The target was dihydrodipicolinate reductase from Pseudomonadota.

Target sequence: MRYSTGFKTLLFASVLFSFPLMSAAQTNEWITEEDRFINLIDGKKLKRFLIELSVQTDGTITGMGAGTDVTGNWNWQDNYFCRNLSWGNRDLGSDCQKVELKDKKLFFTSDRGLGTTAGFTIQEYLP

Starting nanobody, numbered sequentially rather than by an antibody scheme: QVQLQESGGGLVQAGGSLRLSCTVSGRTDSIVSMGWFRQAAGKGREFVAAMGWRADETYHTDSVKGRFTISKDSAKNTMYLQMNSLKPEDTAVYYCAHGPYLDDPEDADKYVNWGQGTQVTVSS

Computed backbone of the complex, before any changes:
């Protein structure tokens, strides 16, 4: 039974020995809805070492990677963030990615969740 | 085809300072990030600091923040590690390395070429 506020039969065992330990279940939240994703990224930048991206609500991506411009476009398809990117003149191609949230980080896993994962910290966009 | 040459190591008393240099030569167009690692006797390589080769962003491991500063001089193709307030636990062989990707800067497996190392010894 999930921490029901109903009958108190389990309370006796918990009180006598110790604080009942609830394991901190640290699971990523799978972001399946576009509105939820937009609420997370609107007015924010996504940051990791040498990479800074702005994923904009109009479907564009702009940013910088190791001193070189990153540009692209995105749309939401079913449960996935689908995007195309260029890093300077290098075409990084198209991919649909599983998006997960843990703490203040967004994790993008390529190939609809079967590929590699890149994690970004969500930061306020400050000049 | 990238060559890395460390210098500046030596013996120093606790509380002292050293500046390490890593001179980079050869085909540097593939370099994205540079890093400093260290290896104490009987230990694995430990990440110290990293920075972009063509960007100014730096990243330091927590144990050296405020004491060590990574920097570069692009005109000299040289990366530096300024080490202040040295402690005996900083004793190690220090290595510079470079990598072509923007992955986790602490992961030694992402770096593709390494210098020979320079010994830093901090006596109490």
């Amino acid at each position: 039974m999930r921490y029901s506020t109903g009958f108190k039969t389990l309370l006796f065992a918990s009180v006598l020995f110790s604080f009942p330990l609830m394991s901190a279940a640290q699971t990523n939240e799978w972001i399946t809805e576009e509105d939820r994703f937009i609420n997370l990224i609107d007015g924010k930048k996504l940051k990791r070492f040498l990479i800074e991206l702005s994923v904009q609500t109009d479907g564009t991506i702009t940013g910088m990677g190791a001193g070189t411009d990153v540009t692209g476009n995105w749309n939401w398809q079913d449960n996935y963030f689908c995007r195309n990117l260029s890093w300077g003149n290098r075409d990084l191609g198209s991919d649909c990615q599983k998006v997960e949230l843990k703490d203040k980080k967004l994790f993008f896993t390529s190939d609809r969740g079967l590929g590699t994962t890149a994690g970004f910290t969500i930061q306020e966009y400050l000049p | 085809q990238v060559q890395l040459q460390e210098s500046g190591g030596g013996l120093v008393q606790a509380g002292g300072s050293l500046r390490l240099s890593c001179t980079v030569s050869g085909r540097t167009d593939s370099i994205v990030s540079m890093g400093w690692f260290r290896q104490a006797a009987g230990k694995g390589r430990e990440f110290v600091a990293a920075m972009g080769w063509r960007a100014d962003e730096t990243y330091h491991t927590d144990s050296v923040k405020g004491r060590f500063t990574i920097s570069k001089d692009s005109a000299k193709n040289t990366m530096y590690l300024q080490m202040n307030s040295l402690k005996p636990e900083d004793t190690a062989v220090y290595y510079c390395a470079h990598g072509p990707y923007l992955d986790d800067p602490e992961d030694a497996d992402k770096y593709v070429n390494w210098g020979q190392g320079t010994q830093v010894t901090v006596s109490s």

All structures and binding outcomes described here came from computation, not experiment.

## Step 1: S33->E/P100->T

The double mutation S33->E/P100->T was predicted to improve binding over the starting design. In CDR1, S33 had only grazed target F49 and L50, whereas glutamate packed against F49. In CDR3, P100 had made no stable contact, and threonine lightly touched target R90. Binder V32 also gained contact with target W87. Neither mutation could be credited alone, and both entered the baseline.

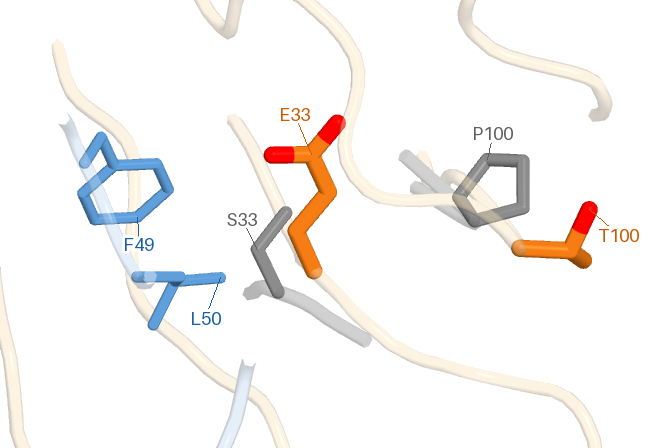
S33->E/P100->T near target F49 and L50, with old side chains in gray, new ones in orange and target residues in blue. In every panel, a dashed line is a polar contact in that particular model; the text counts only contacts that most of the models share.

## Step 2: A50->V/L102->V

A50->V/L102->V gave a predicted loss and was discarded. CDR2 position 50 lay against target F49 with either side chain. In CDR3, L102 had covered target L50, I51, G65, A66 and W87, but the shorter valine no longer reached G65 or A66. Binder V32 and E33 also lost their packing against target W87 and F49, respectively. Reduced coverage plausibly explained the loss, although either mutation could have contributed.

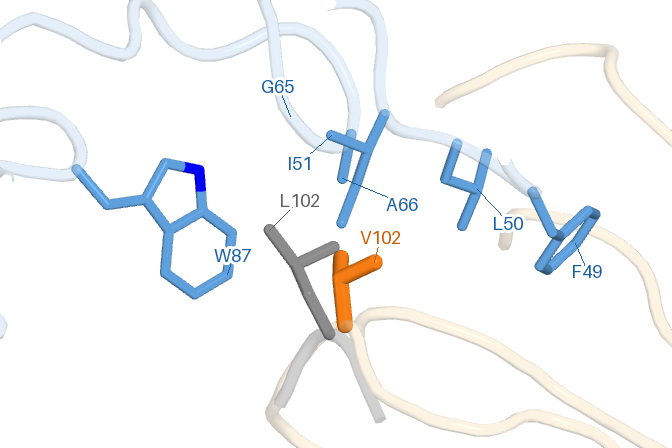
L102->V with target F49, L50, I51, G65, A66 and W87.

## Step 3: E57->M

E57->M, in CDR2, was predicted to impair binding severely and was not kept. The glutamate had formed a salt bridge with target K47, packed against F49 and L50, and hydrogen-bonded to the L50 backbone. The variant could not be placed reliably on the target, probably because methionine offered length without the carboxylate behind those polar interactions.

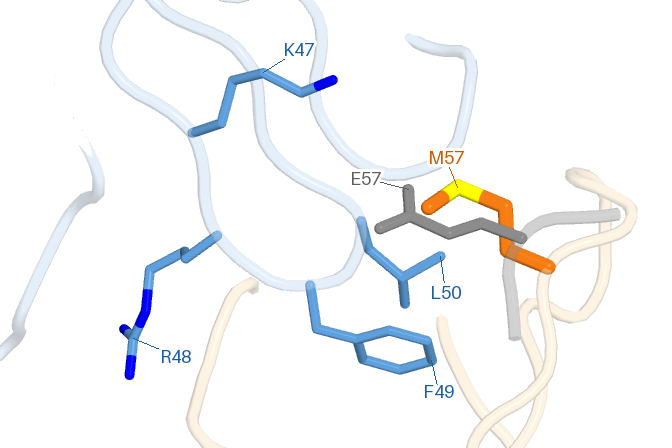
E57->M beside target K47, R48, F49 and L50.

## Step 4: A55->Q

A55->Q, in CDR2, produced a predicted gain and joined the baseline. Alanine had only brushed target L50. The longer glutamine lay against target L50 and A66 and formed a hydrogen bond to the A66 backbone. Its reach and polar amide appeared to suit this loop, outweighing the loss of packing between binder V32 and target W87.

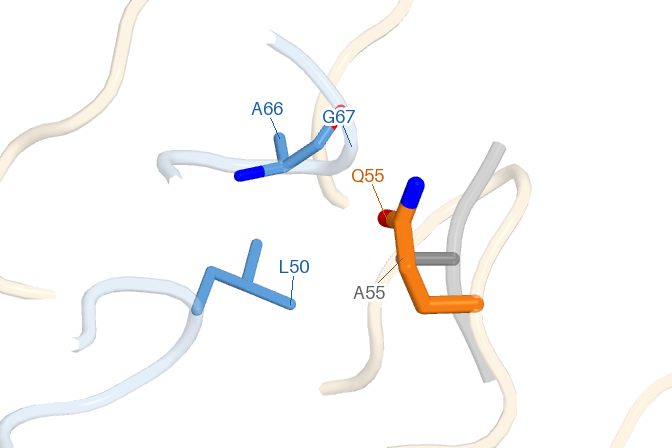
A55->Q with target L50, A66 and G67.

## Step 5: E57->F

E57->F was predicted to be strongly deleterious, and the baseline stood. The salt bridge to target K47, the hydrogen bond to the L50 backbone and the packing against F49 and L50 all disappeared. The nanobody adopted a different pose, in which phenylalanine found no lasting partner. An aromatic ring seemed unable to replace the charged anchor, despite its hydrophobic neighbors.

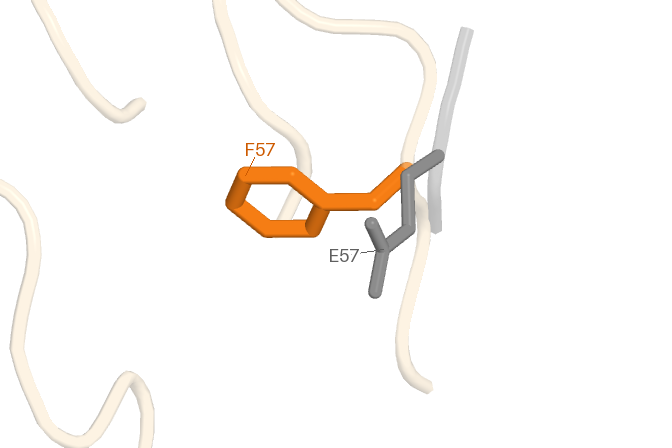
E57->F, with the old binder superimposed on the new pose and no target residue near enough to draw.

## Step 6: A50->Y

A50->Y caused a large predicted loss and was rejected. The small CDR2 alanine had sat directly against target F49, and the tyrosine variant yielded no dependable binding geometry. The ring may have crowded the space that F49 occupied, though no reliable contacts were available to confirm this.

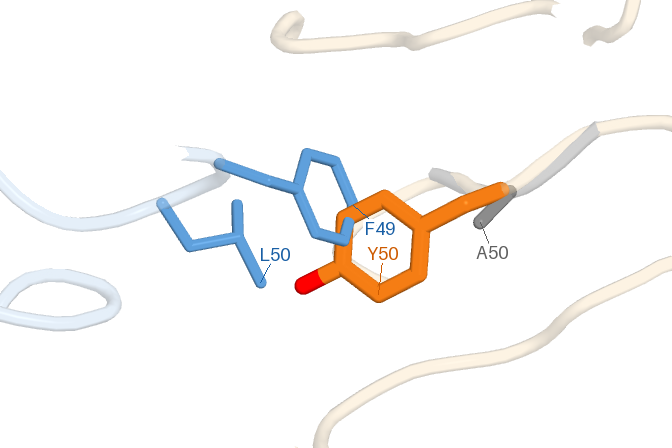
A50->Y near target F49 and L50, with the variant superimposed on the earlier pose.

## Step 7: V32->N/E57->M

V32->N/E57->M was predicted to be very harmful and was dropped. In CDR1, V32 had made only glancing contact with target L50, A66 and W87, while binder E57 had engaged target K47 and the L50 backbone. The variant's placement was again uncertain. Because E57->M alone had behaved similarly, it was the likely cause, and the effect of asparagine remained unknown.

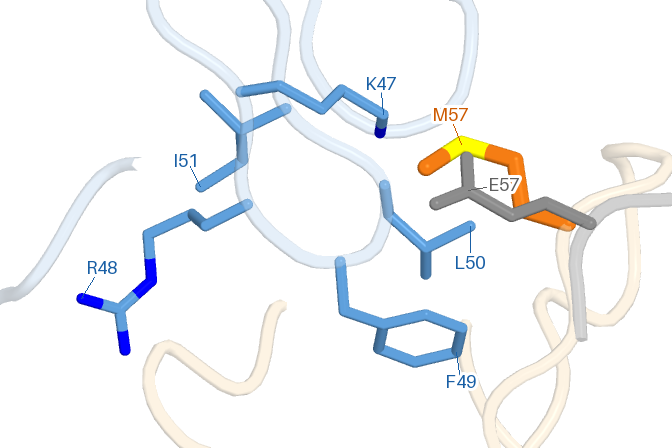
E57->M near target K47, R48, F49, L50 and I51, with the variant overlaid on the earlier pose.

## Step 8: E57->N

E57->N was predicted to impair binding, so glutamate stayed. Asparagine preserved the packing against target F49 and L50, and binder V32 regained contact with target W87. However, the shorter, neutral side chain made neither the salt bridge to target K47 nor the backbone hydrogen bond. The loss was milder than with methionine or phenylalanine, but it suggested that packing alone was insufficient here.

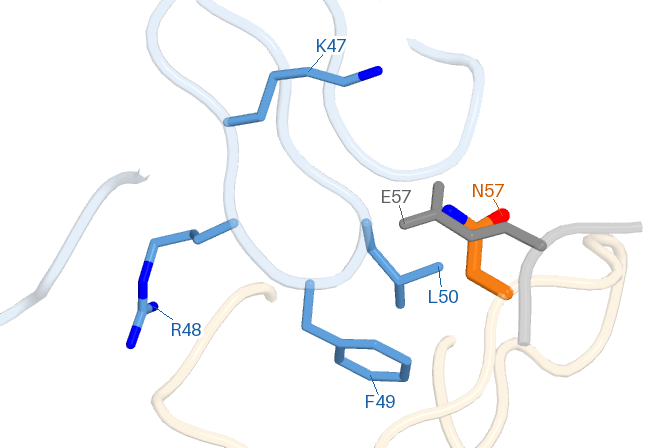
E57->N beside target K47, R48, F49 and L50.

## Step 9: Y101->W

Y101->W, in CDR3, was predicted to be neutral and was not adopted. Tyrosine had rested against target R90, and the larger indole extended across W87, R90 and L92. The contacts did not explain why this broader footprint brought no advantage.

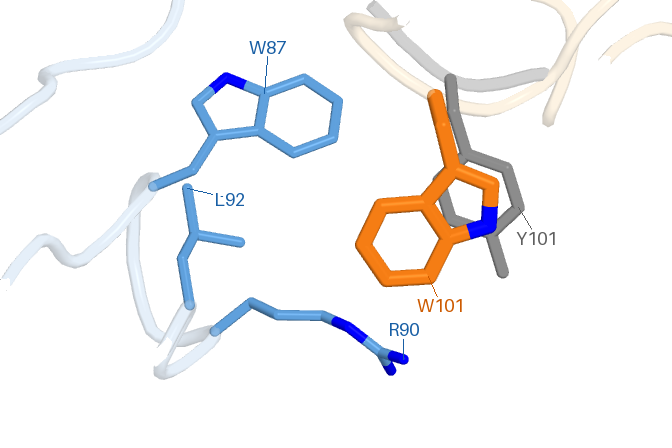
Y101->W with target W87, R90 and L92.

## Step 10: E33->S

The reversion E33->S was predicted to be beneficial and became the baseline. Glutamate had packed against target F49, whereas the restored CDR1 serine only skimmed F49 and L50. Binder L102 also lost its packing against target L50, so the contacts did not account for the gain. The result suggested that P100->T had driven the improvement in step 1, although that mutation was never tested alone.

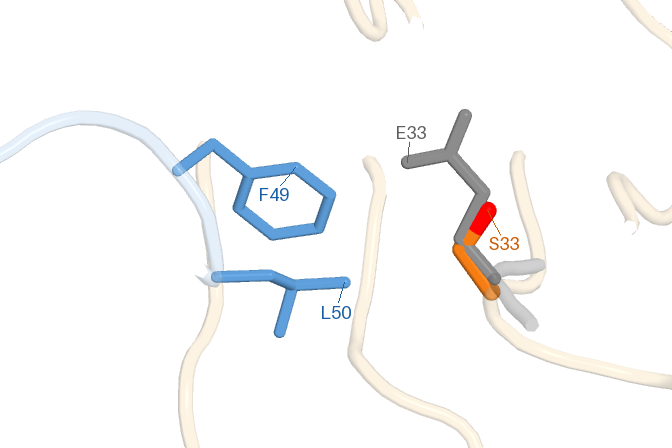
E33->S near target F49 and L50.

## Step 11: Y59->F/L102->A

Y59->F/L102->A led to a predicted loss and was set aside. At CDR2 position 59, phenylalanine met target F49 as tyrosine had. Binder L102 had spanned target I51, G65 and W87, while alanine contacted L50 and I51 and gave up G65 and W87. Shortening the leucine was the more plausible cause, as in step 2, but neither step isolated it.

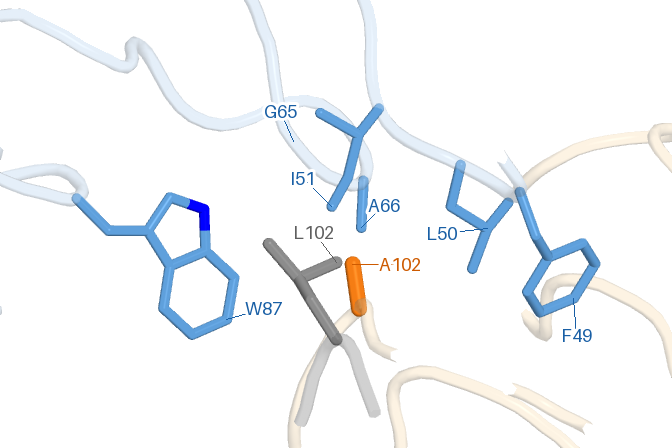
L102->A with target F49, L50, I51, G65, A66 and W87.

## Step 12: Y101->F

Y101->F was predicted to be harmless but offered no gain, and tyrosine was retained. In this baseline, Y101 already lay across target W87, R90 and L92, and phenylalanine did the same. The hydroxyl therefore appeared dispensable, with each aromatic side chain tested serving about equally well.

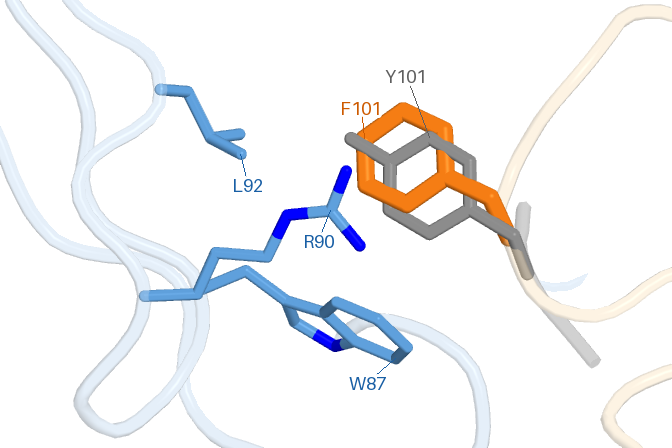
Y101->F against target W87, R90 and L92.

## Step 13: T58->S

T58->S, in CDR2, left predicted binding essentially unchanged and was not carried forward. Both threonine and serine made only marginal contact with target F49. The threonine methyl group thus seemed to contribute little, even though the flanking binder residues E57 and Y59 both engaged that ring.

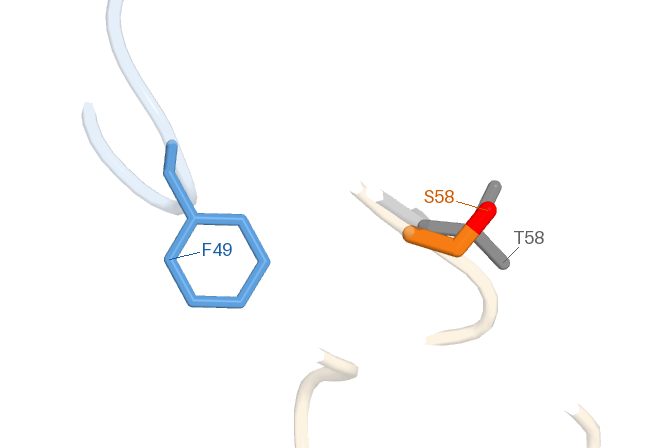
T58->S near target F49.

## Step 14: L102->R/A108->E

L102->R/A108->E, both in CDR3, was predicted to be highly deleterious and was rejected. Leucine's packing against target I51, G65 and W87 gave way to an arginine close to the likewise positive target R90. Binder position 108 had no persistent contact before or after. Charge repulsion and lost hydrophobic packing were the likely causes, although an indirect effect of the glutamate could not be excluded.

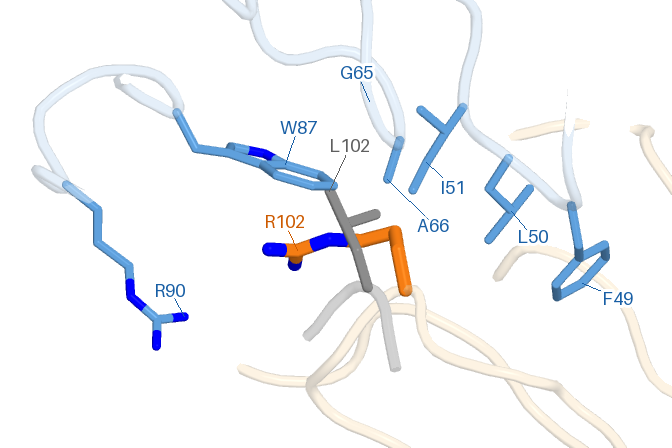
L102->R with target residues including I51, G65, W87 and R90.

## Step 15: P105->S

P105->S, in CDR3, was predicted to be harmful, and proline was kept. Both residues contacted target F49, so no lost partner explained the result. Proline's nonpolar ring may have matched the aromatic surface better than a hydroxyl did, or its rigidity may have helped to shape the loop.

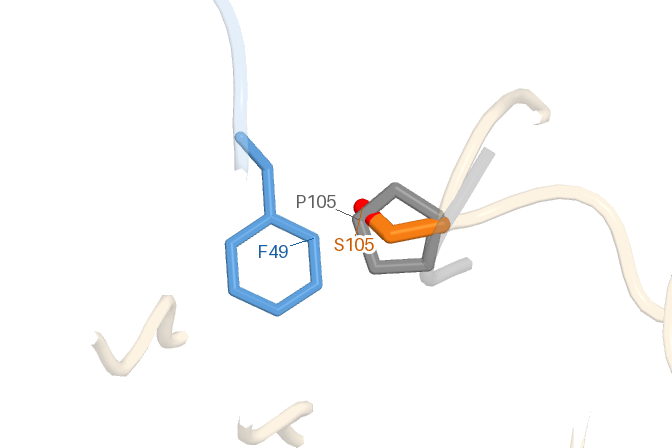
P105->S beside target F49.

## Step 16: Y59->W

Y59->W was predicted to be neutral, leaving the baseline as it was. Tryptophan leaned on target F49 just as tyrosine had and acquired no new partner. This CDR2 position apparently had room for a larger ring but drew no benefit from it.

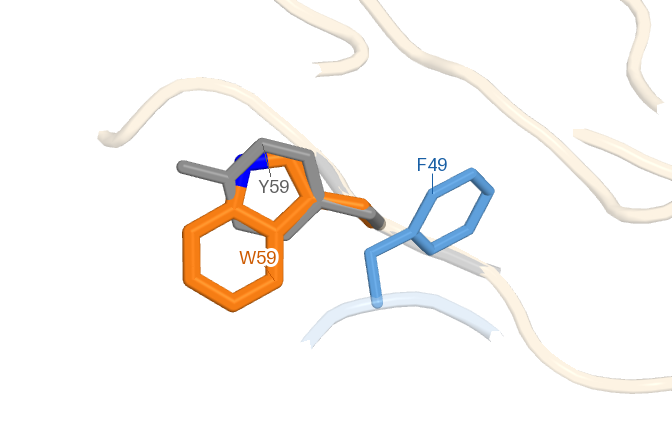
Y59->W near target F49, with the old binder superimposed on the new pose.

## Step 17: V32->M

V32->M, in CDR1, resulted in a predicted loss and was discarded. Methionine maintained valine's contact with target W87, and binder L102 regained packing against target L50, so the contacts gave no clear reason. The compact, branched valine may have fitted better than a long, flexible chain.

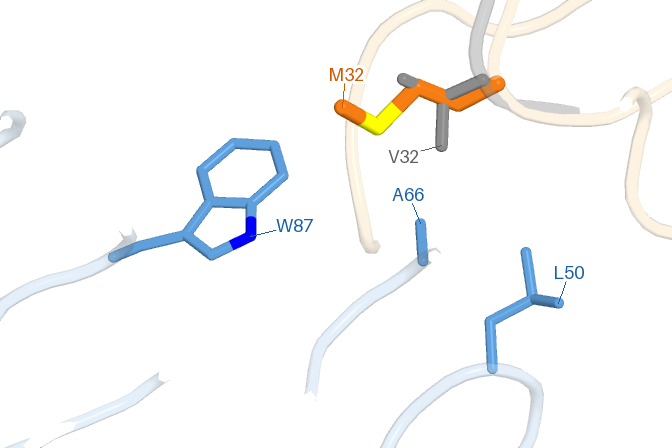
V32->M with target L50, A66 and W87.

## Step 18: Y59->R

Y59->R brought neither a predicted gain nor a loss and was not adopted. Like tyrosine, arginine lay against target F49, possibly through its aliphatic stem or flat guanidinium group. The position therefore did not appear to require an aromatic ring.

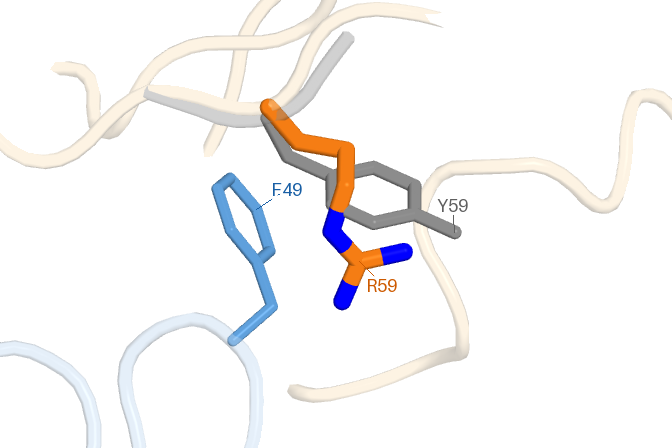
Y59->R beside target F49.

## Final design and target preferences

The best design was the baseline established in step 10, which differed from the start by A55->Q/P100->T. It showed a large predicted gain over the starting nanobody, and its interface was modelled with moderate confidence.

Final sequence: QVQLQESGGGLVQAGGSLRLSCTVSGRTDSIVSMGWFRQAAGKGREFVAAMGWRQDETYHTDSVKGRFTISKDSAKNTMYLQMNSLKPEDTAVYYCAHGTYLDDPEDADKYVNWGQGTQVTVSS

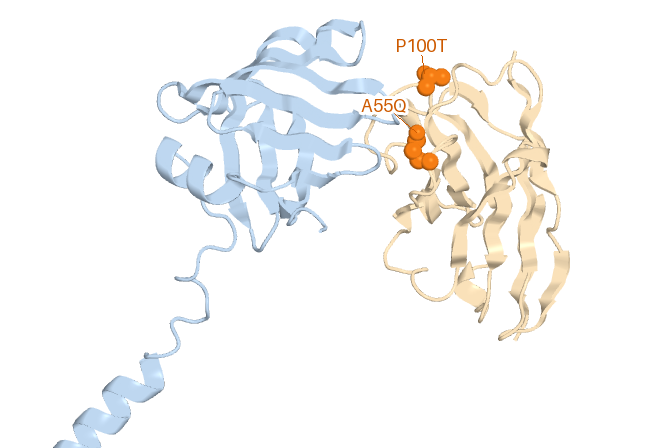
The final complex, with the target in pale blue, the binder in pale orange and the side chains from A55->Q/P100->T as orange spheres.

The predictions favored a binder that surrounded target F49 and secured the adjacent surface with polar bonds. Glutamate at binder position 57, which paired with target K47 and the L50 backbone, was preferred to every replacement tried. Glutamine was favored over alanine at binder position 55, where it reached the backbone of target A66. Around target F49, the predictions supported a small residue at binder position 50, proline at 105 and serine rather than glutamate at 33, while position 59 accepted tyrosine, tryptophan or arginine.

On the neighboring surface, the predictions favored leucine at binder position 102 across target I51, G65 and W87, and a compact valine at 32 against W87. Tyrosine, phenylalanine and tryptophan served similarly at binder position 101, over target W87, R90 and L92. Binder T100 was probably helpful, on indirect evidence.

The largest predicted losses, and thus the changes to avoid, accompanied hydrophobic replacements of binder E57, a bulky ring at position 50 and, within a double mutation, a positive charge at 102 near target R90. Variants that shortened binder L102 were also disfavored. Additional contact alone did not reliably improve predicted binding, and the clearest gain from new contacts combined packing with a backbone hydrogen bond.